# Redesigning a minibinder for a Peptostreptococcaceae glycosyltransferase, a few side chains at a time

The starting design is a 90-residue minibinder that lays extended strands against a glycosyltransferase from Peptostreptococcaceae, or possibly a single domain of it. All structures and binding effects here are computed, and would need experiments to confirm them.

Target sequence: MLLSIVMMVKNEENILEKTLKSLSALRNSIESELIIVDTGSTDNTIRIAKQYTEKVYFHNWNDDFSSMRNISISYAKGEWLLILDADEVLIDYSNIIKFFESGLNKKFNSASVRLKNLYSFDKQLYGYCSV

Starting binder: QYYLIALFRKEPEGKGGLILIDVDADDEDGIRVIVDDDDDLSDEEIRRRIEELFRRNKQSRRSLLSRYTSAFLNTLSPRVRRLLLEFLRQ

In silico complex, binder last:
Amino acid sequence: MLLSIVMMVKNEENILEKTLKSLSALRNSIESELIIVDTGSTDNTIRIAKQYTEKVYFHNWNDDFSSMRNISISYAKGEWLLILDADEVLIDYSNIIKFFESGLNKKFNSASVRLKNLYSFDKQLYGYCSV
Amino acid sequence: QYYLIALFRKEPEGKGGLILIDVDADDEDGIRVIVDDDDDLSDEEIRRRIEELFRRNKQSRRSLLSRYTSAFLNTLSPRVRRLLLEFLRQ
């Protein structure tokens, strides 16, 4: 397992499926798992998450963000971790794939991934506002 | 404006430098080594590169501090981690 994609979610029924669909190109290109930790959803979030991965876990929010993050990471079996929020829709994962193909992942311990978060920029246009 | 998210080794075995993966950039600038500990760089040059990395970032420095875990920060060399934290804590 090369990559674990780790996501904490709570009441994200309106965006989660778009975000999870956007991951398909990455997950088809790199040996990966998707781990979703629900922290107390009361809407359709859990049902949507289970359509995309078997690795859906539940932990009530405990006012300690660091503890919750560590719990989420504890499920990961991947050599590398990608930490995503439920609303971080990416259009093109090719440069993440290139990072692993180039062998930089064997030389360095971490990378910062820069993206344009299109959900907060234009909620009515699916992901395609290039400036 | 851009967002930064973390990609990191669960068990650090390599160098603690900084890499940028720009998912919106064309081929030439999509992956850049921002800081390599093997390079002979001054602290001032590392600070400048860190500042450039976060230029036009939509997240506040406090938001980034709360988002970066000790797990991510521990992947960085002590020198790079110190200079990054110095920047984020301003």
């Amino acid at each position: 397992m090369l990559l674990s994609i780790v996501m904490m979610v709570k009441n994200e029924e309106n965006i989660l499926e778009k975000t999870l669909k956007s991951l398909s190109a990455l997950r088809n290109s790199i040996e990966s798992e998707l781990i979703i930790v629900d922290t107390g959803s009361t809407d359709n979030t859990i049902r949507i998450a289970k359509q995309y991965t078997e690795k859906v876990y539940f932990h009530n929010w405990n006012d300690d963000f660091s503890s919750m993050r560590n719990i989420s990471i504890s499920y990961a079996k991947g050599e590398w971790l990608l930490i995503l929020d439920a609303d971080e829709v990416l259009i093109d994962y090719s440069n993440i794939i290139k990072f692993f193909e180039s062998g930089l992942n064997k030389k360095f311990n971490s990378a910062s991934v820069r993206l344009k978060n299109l959900y907060s920029f234009d909620k009515q246009l699916y992901g395609y506002c290039s400036v | 404006q851009y967002y930064l998210i973390a990609l990191f080794r669960k068990e650090p075995e390599g160098k603690g430098g900084l890499i940028l993966i720009d998912v919106d950039a064309d081929d030439e600038d999509g992956i850049r080594v921002i800081v390599d500990d093997d390079d002979d760089l001054s602290d001032e040059e590392i600070r400048r590169r860190i500042e450039e990395l976060f230029r036009r970032n939509k997240q506040s420095r406090r938001s980034l501090l709360s988002r970066y875990t000790s797990a991510f920060l521990n992947t960085l060399s002590p020198r790079v981690r110190r200079l990054l934290l110095e920047f984020l804590r301003q």

The binder's first strand runs between two target strands, making backbone hydrogen bonds with L81 and I83 on one side and A111, V113 and L115 on the other. Its L7 sits among the target's W80, L82, F99, F100 and V113. A second binder strand pairs with the target's S112 and R114, while the binder's R67 forms salt bridges with the target's D85 and E88.

Each variant makes several changes to the binder and is compared with the running best.

## A6P, K58P and S66N

Q: What do A6P, K58P and S66N do?

A: Predicted binding is about the same, so the starting design stays. P6 keeps alanine's backbone hydrogen bond to the target's I83 and adds side-chain contact, N66 sits closer against the target's F65, and position 58 remains off the interface.

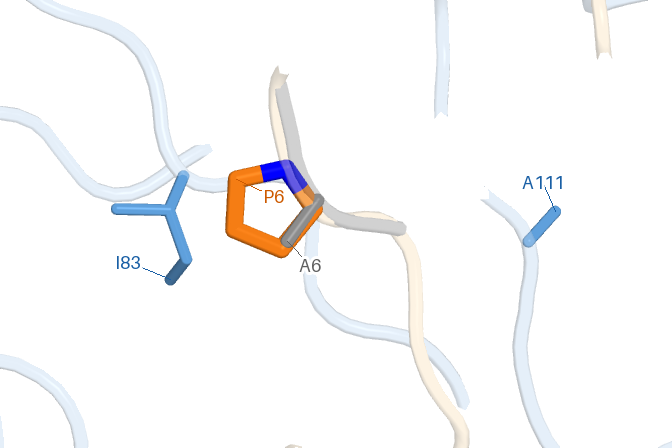
A6P beside the target's I83 and A111, with the old side chain gray, the new one orange and target residues blue. Only one of the repeated predictions is pictured each time, with dashes for its possible hydrogen bonds; the discussion ignores those that don't recur across predictions.

## L7M, A25V and Y68R

Q: How does the design respond to L7M, A25V and Y68R?

A: Predicted binding is weaker. M7 stays in the hydrophobic pocket but trades the target's V113 for I96. V25 loses a backbone hydrogen bond to the target's N95, and R68 makes no lasting contact. Flexible methionine may fit less snugly than leucine, though no change is tested alone.

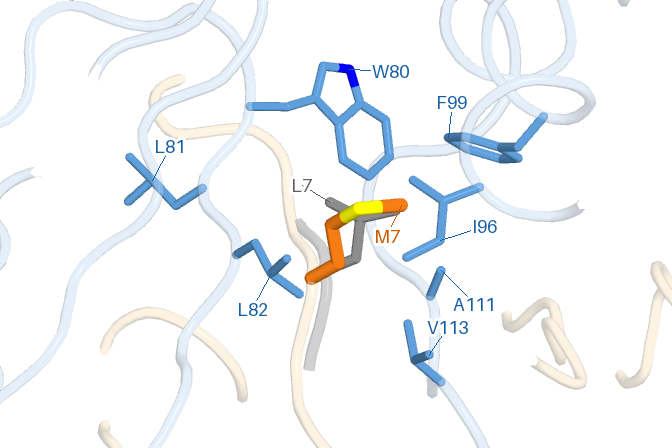
L7M among the target's W80, L82, I96, F99 and V113.

## K15R, I19A and V23S

Q: What follows from K15R, I19A and V23S?

A: The modelled interaction gets weaker. R15 loses lysine's hold on the target's K107, F108 and N109, and A19 is too short to reach the target's F99. S23 leaves the target's R114 and L115 for D92. The new polar contacts apparently do not repay these losses.

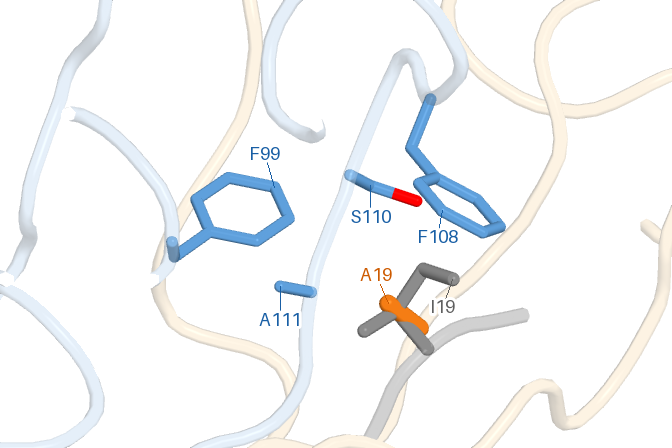
I19A near the target's F99, F108, S110 and A111.

## Y2R, L7Y, F8L and K10L

Q: Where do Y2R, L7Y, F8L and K10L lead?

A: Predicted affinity is far lower, and the binder cannot be placed reliably. Y2R puts a positive charge where tyrosine lay against the target's R114 and K116, while L7Y brings a bulky, polar-tipped ring to a hydrophobic pocket. Either could hurt, as could altering F8 and K10 beside the target's L81.

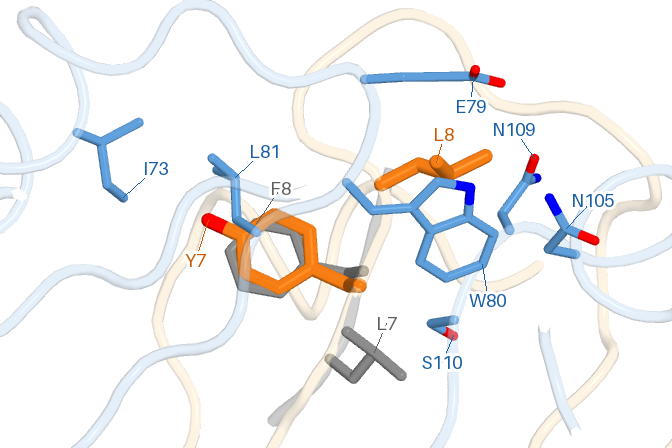
L7Y and F8L laid onto the earlier design's pose, near the target's W80, L81 and S110.

## Y2L, D36E and F72L

Q: What is the effect of Y2L, D36E and F72L?

A: The set is predicted to weaken binding. L2 gains a backbone hydrogen bond to the target's L115 but gives up tyrosine's contact with R114 and K116. L72 loses the target's S110, while E36 still meets the target's F108. The lost aromatic surfaces are a plausible cause.

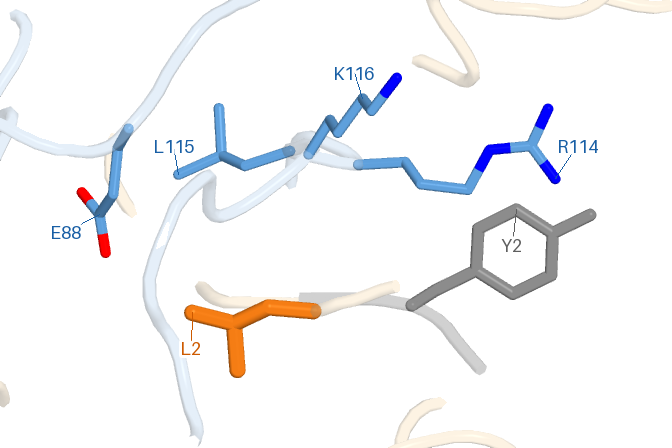
Y2L near the target's R114, L115 and K116.

## L4Y, D22N and R67K

Q: How do L4Y, D22N and R67K fare?

A: Predicted binding is stronger, and this variant becomes the running best. Y4 lies against the target's R114 as leucine did, and an aromatic ring can interact favorably with arginine's flat, charged tip. N22 replaces a salt bridge to that arginine with a hydrogen bond, and K67 keeps the bridges to the target's D85 and E88. The gain belongs to the set as a whole.

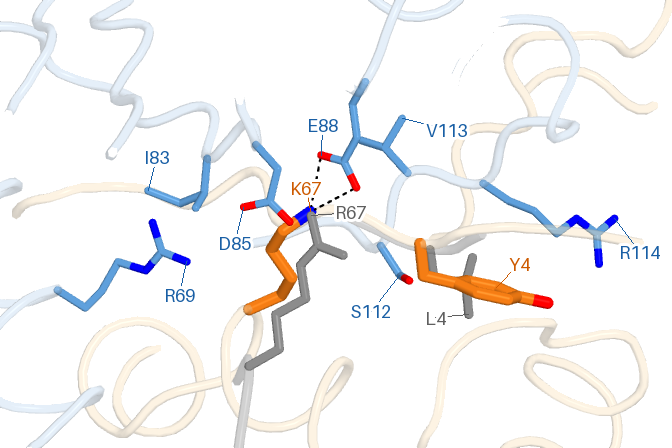
R67K and L4Y with the target's D85, E88 and R114.

## Q1Y, Y4S and L53E

Q: What happens with Q1Y, Y4S and L53E?

A: The combination is computed to be strongly unfavorable. Y1 gains a hydrogen bond to the target's N117, and E53's backbone gains one to the target's R114, but little S4 only grazes that arginine. Losing the ring may matter, as may placing a charge at the formerly hydrophobic position 53.

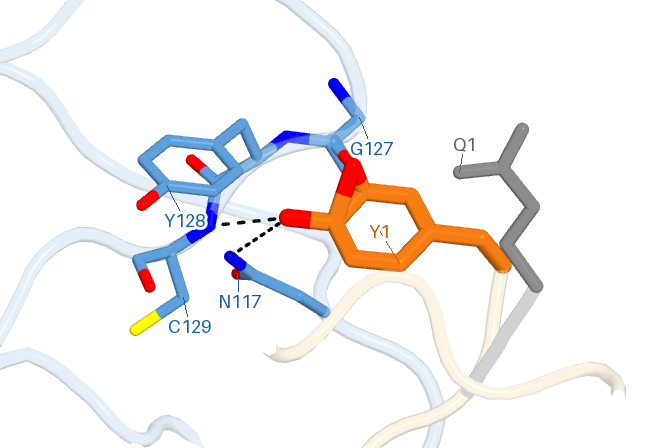
Q1Y near the target's N117 and Y128.

## L7A, F8Y, N22Q and K67R

Q: What comes of L7A, F8Y, N22Q and K67R?

A: Predicted binding is much weaker, with no trustworthy model of the complex. Alanine probably leaves a cavity where L7 met the target's W80, L82 and F99, and Y8 adds a hydroxyl where F8 touched the target's L81 and I83. Q22 is a modest lengthening, and R67 restores the starting residue.

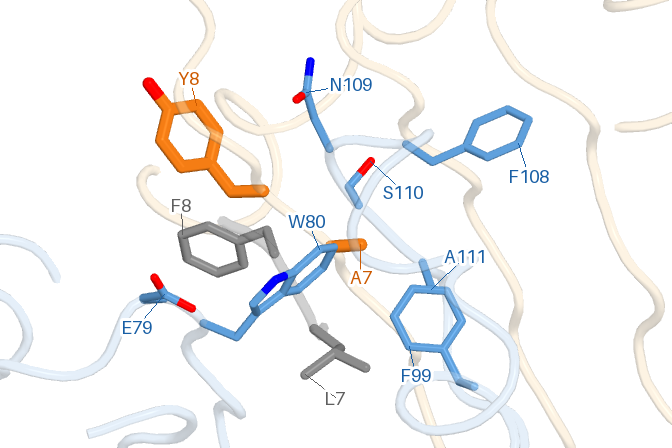
L7A and F8Y laid onto the earlier design's pose, near the target's W80, F99 and A111.

## A6R, I19Y, A25D and S70A

Q: How do A6R, I19Y, A25D and S70A affect the design?

A: The modelled interaction gets far weaker. R6 adds a salt bridge to the target's E88, but Y19 loses isoleucine's contacts with the target's F99, L104, F108 and A111. Positions 25 and 70 had little contact to lose. Backbone pairing along the first strand also shifts, suggesting that the larger side chains disturb the fit.

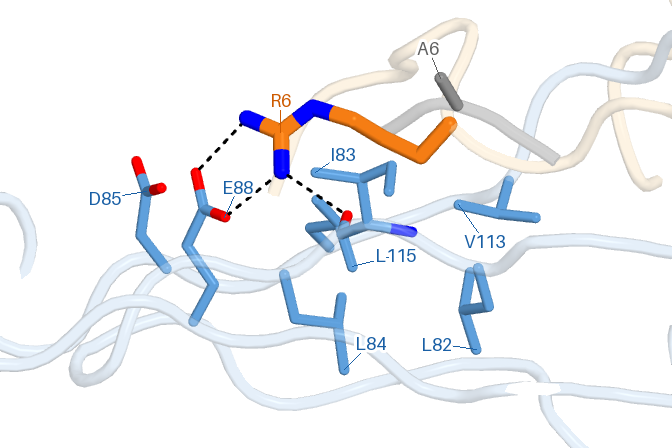
A6R among the target's I83, E88, V113 and L115.

## K15M, I31Q, R32Q and S70Q

Q: What do K15M, I31Q, R32Q and S70Q bring?

A: Predicted affinity drops sharply, and the binder shifts position. M15 merely brushes the target's N109, Q31 leaves the target's K98 and F99, and Q70 makes no stable contact. R32Q removes a positive charge near the target's R114, but any relief seems outweighed.

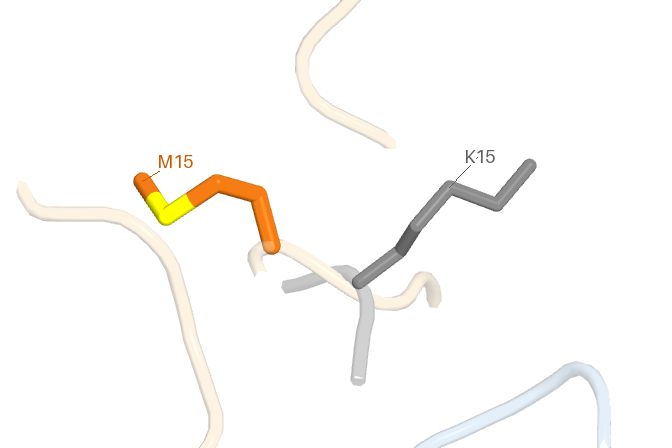
K15M with the old binder laid onto the new pose, where no target residue is close enough to draw.

## D27F, S66A and Y68A

Q: What about D27F, S66A and Y68A?

A: They are predicted to weaken binding greatly. F27 reaches the target's R114, but A66 loses a backbone hydrogen bond to the target's R69 and most contact with F65. A68 cannot make the hydrogen bond to the target's S112 that Y68 makes in the running best. This region may supply useful support.

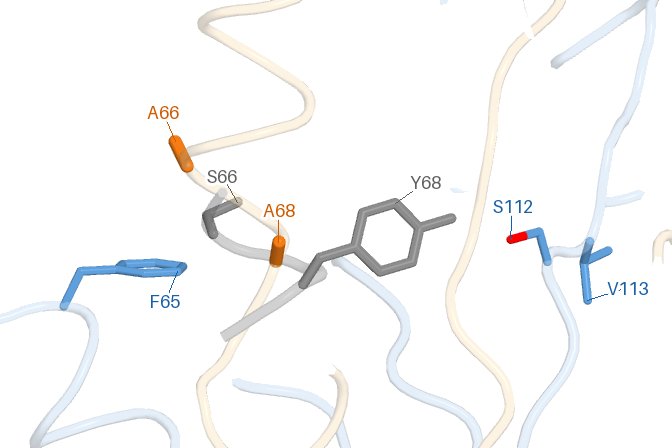
S66A and Y68A near the target's F65, S112 and V113.

## Y2K, R9Y and R32L

Q: How does the complex take Y2K, R9Y and R32L?

A: Predicted binding is far weaker, and the binder's placement becomes uncertain. K2 brings positive charge toward the target's R114 and K116. Tyrosine may be unable to replace R9, which lay along the target's W80 and hydrogen-bonded to its N105 backbone. L32 removes a like charge near the target's R114, but its effect cannot be separated.

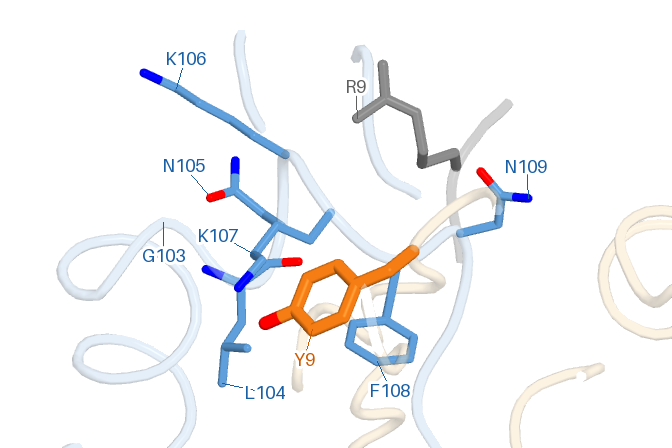
R9Y laid onto the earlier design's pose, near the target's N105, F108 and N109.

## A6P, V23A, N57A and S66N

Q: What results from A6P, V23A, N57A and S66N?

A: The modelled interaction gets stronger, making this the running best. P6 retains contact with the target's I83, A23 with its R114 and L115, and N66 with its F65, while position 57 stays off the interface. The binder's Y2 now also touches the target's L115. These contacts do not clearly explain the gain, and A6P and S66N appeared earlier in a variant with no predicted benefit.

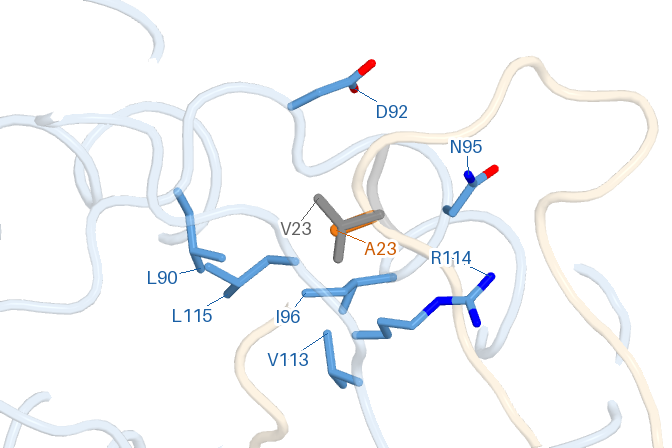
V23A near the target's D92, R114 and L115.

## Y4F, P6S, F8R and I19A

Q: Where do Y4F, P6S, F8R and I19A leave the design?

A: Predicted affinity is lower. F4 still rests on the target's R114, but S6 loses the backbone bond to the target's I83, and R8 loses side-chain contact with the target's L81 and I83. A19 again falls short of the target's F99. Thinner hydrophobic packing is a likely explanation.

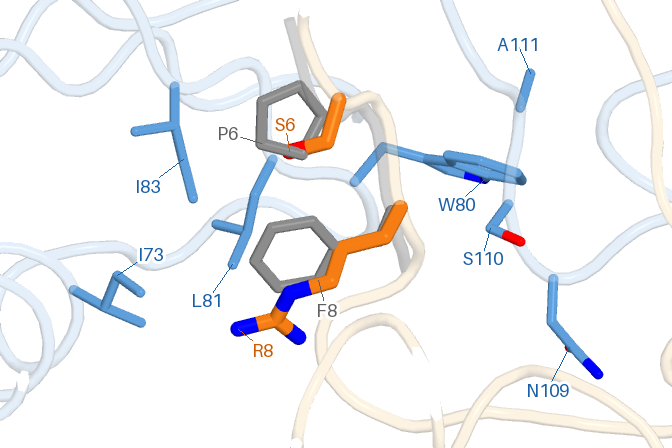
F8R and P6S near the target's L81, I83 and S110.

## L7V, F8H and N66D

Q: What is the outcome of L7V, F8H and N66D?

A: This set is computed to be highly unfavorable. Shorter V7 loses the target's W80, L82, F99 and V113, while H8 loses its I83 and D66 its F65. Backbone bonds at positions 7 and 8 survive, suggesting that strand pairing needs well-fitting side chains too.

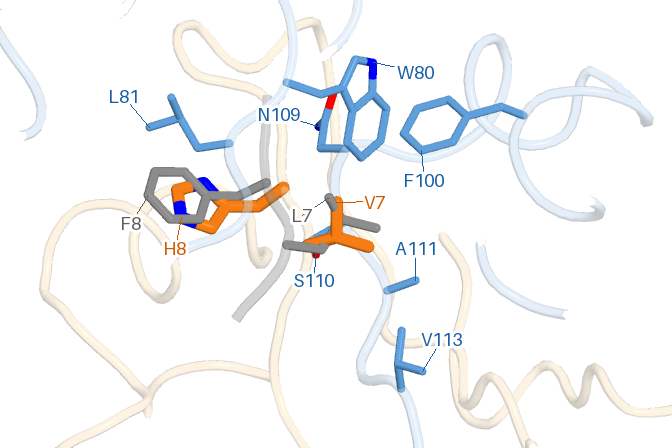
L7V and F8H near the target's W80, L81, F100 and V113.

## Y2E, Y4Q, D24I and G30Q

Q: How do Y2E, Y4Q, D24I and G30Q compare?

A: Predicted binding is essentially unchanged, and the running best stays. E2 only skims the target's R114, L115 and K116, but I24 now covers them. Q4 keeps the target's R114 and hydrogen-bonds to its S112, while Q30 bonds to its N95. Gains and losses may cancel, so neither tyrosine appears indispensable.

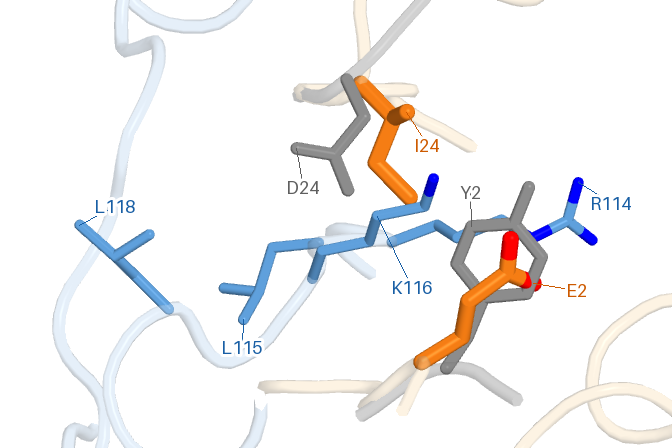
D24I and Y2E near the target's R114, L115 and K116.

## I5A, D24N and T69N

Q: What do I5A, D24N and T69N do together?

A: They are predicted to strengthen binding and are carried forward. A5 keeps its backbone bond to the target's V113 but gives up contact with L82, L84, E88 and L115. N24 settles against the target's K116, and N69 hydrogen-bonds to the target's N70 and S66 backbone. The binder's D27 also gains a salt bridge to the target's R114. These additions may outweigh the lost packing, or alanine may ease crowding.

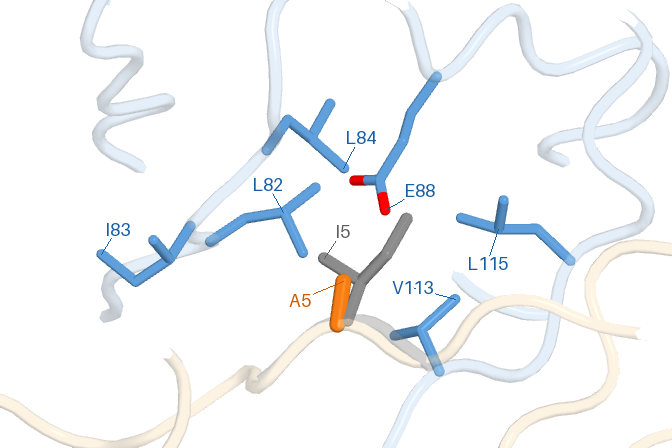
I5A among the target's L82, L84, E88, V113 and L115.

## L20E, E28D, D37P and R49K

Q: What effect do L20E, E28D, D37P and R49K have?

A: Predicted affinity holds level, so these changes are not kept. E20 lies against the target's R114 as leucine did, without forming a salt bridge. P37 only brushes the target's F108, and positions 28 and 49 remain away from the interface.

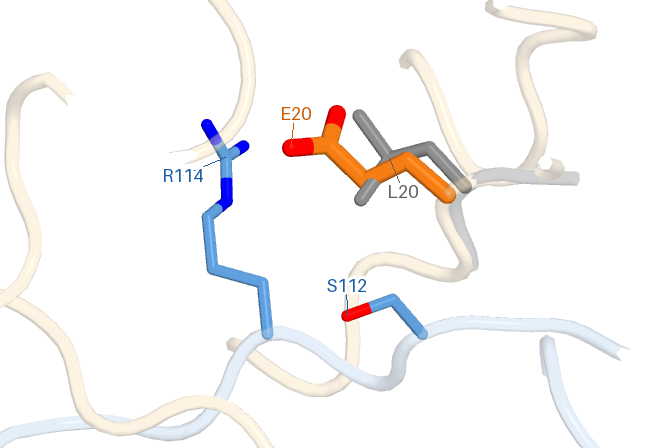
L20E beside the target's S112 and R114.

## The resulting design

The overall best carries L4Y, I5A, A6P, D22N, V23A, D24N, N57A, S66N, R67K and T69N. Its predicted binding is far stronger than the starting design's, and its interface is modelled with confidence.

Final binder: QYYYAPLFRKEPEGKGGLILINANADDEDGIRVIVDDDDDLSDEEIRRRIEELFRRAKQSRRSLLNKYNSAFLNTLSPRVRRLLLEFLRQ

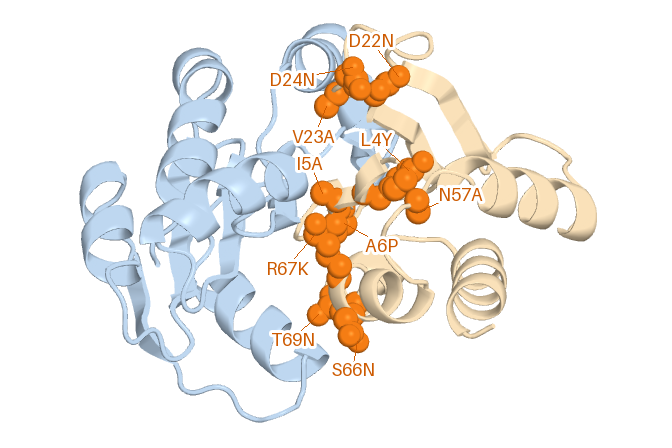
The final complex, with the target pale blue, the binder pale orange and side chains that differ from the start as orange spheres.

## What this target wants

The predictions favor a binder strand paired with the target's L81–I83 and A111–L115 segments, backed by a second strand and close hydrophobic packing. Because changes came in groups, individual preferences are inferences.

On the binder, the favored core has leucine at 7 for the pocket around the target's W80, L82 and F99, phenylalanine at 8 against its L81 and I83, and isoleucines at 19, 21 and 31 around its F99. Every variant replacing L7, F8 or I19 has weaker predicted binding. Alanine at 5 and proline at 6 fit the paired strand.

Around that core, the models favor the binder's R9 reaching the target's N105 backbone, K67 meeting its D85 and E88, Y68 bonding to its S112, and N69 bonding to its N70. Tyrosines at binder positions 2 and 4 suit the target's R114 and K116 surface, though alternatives are tolerated alongside other changes.

The predictions argue against resizing the side chains at binder positions 7 and 19, adding polarity at 8 or 31, replacing K15, or putting positive charge at 2. They also give little reason to trade hydrophobic packing for an extra salt bridge.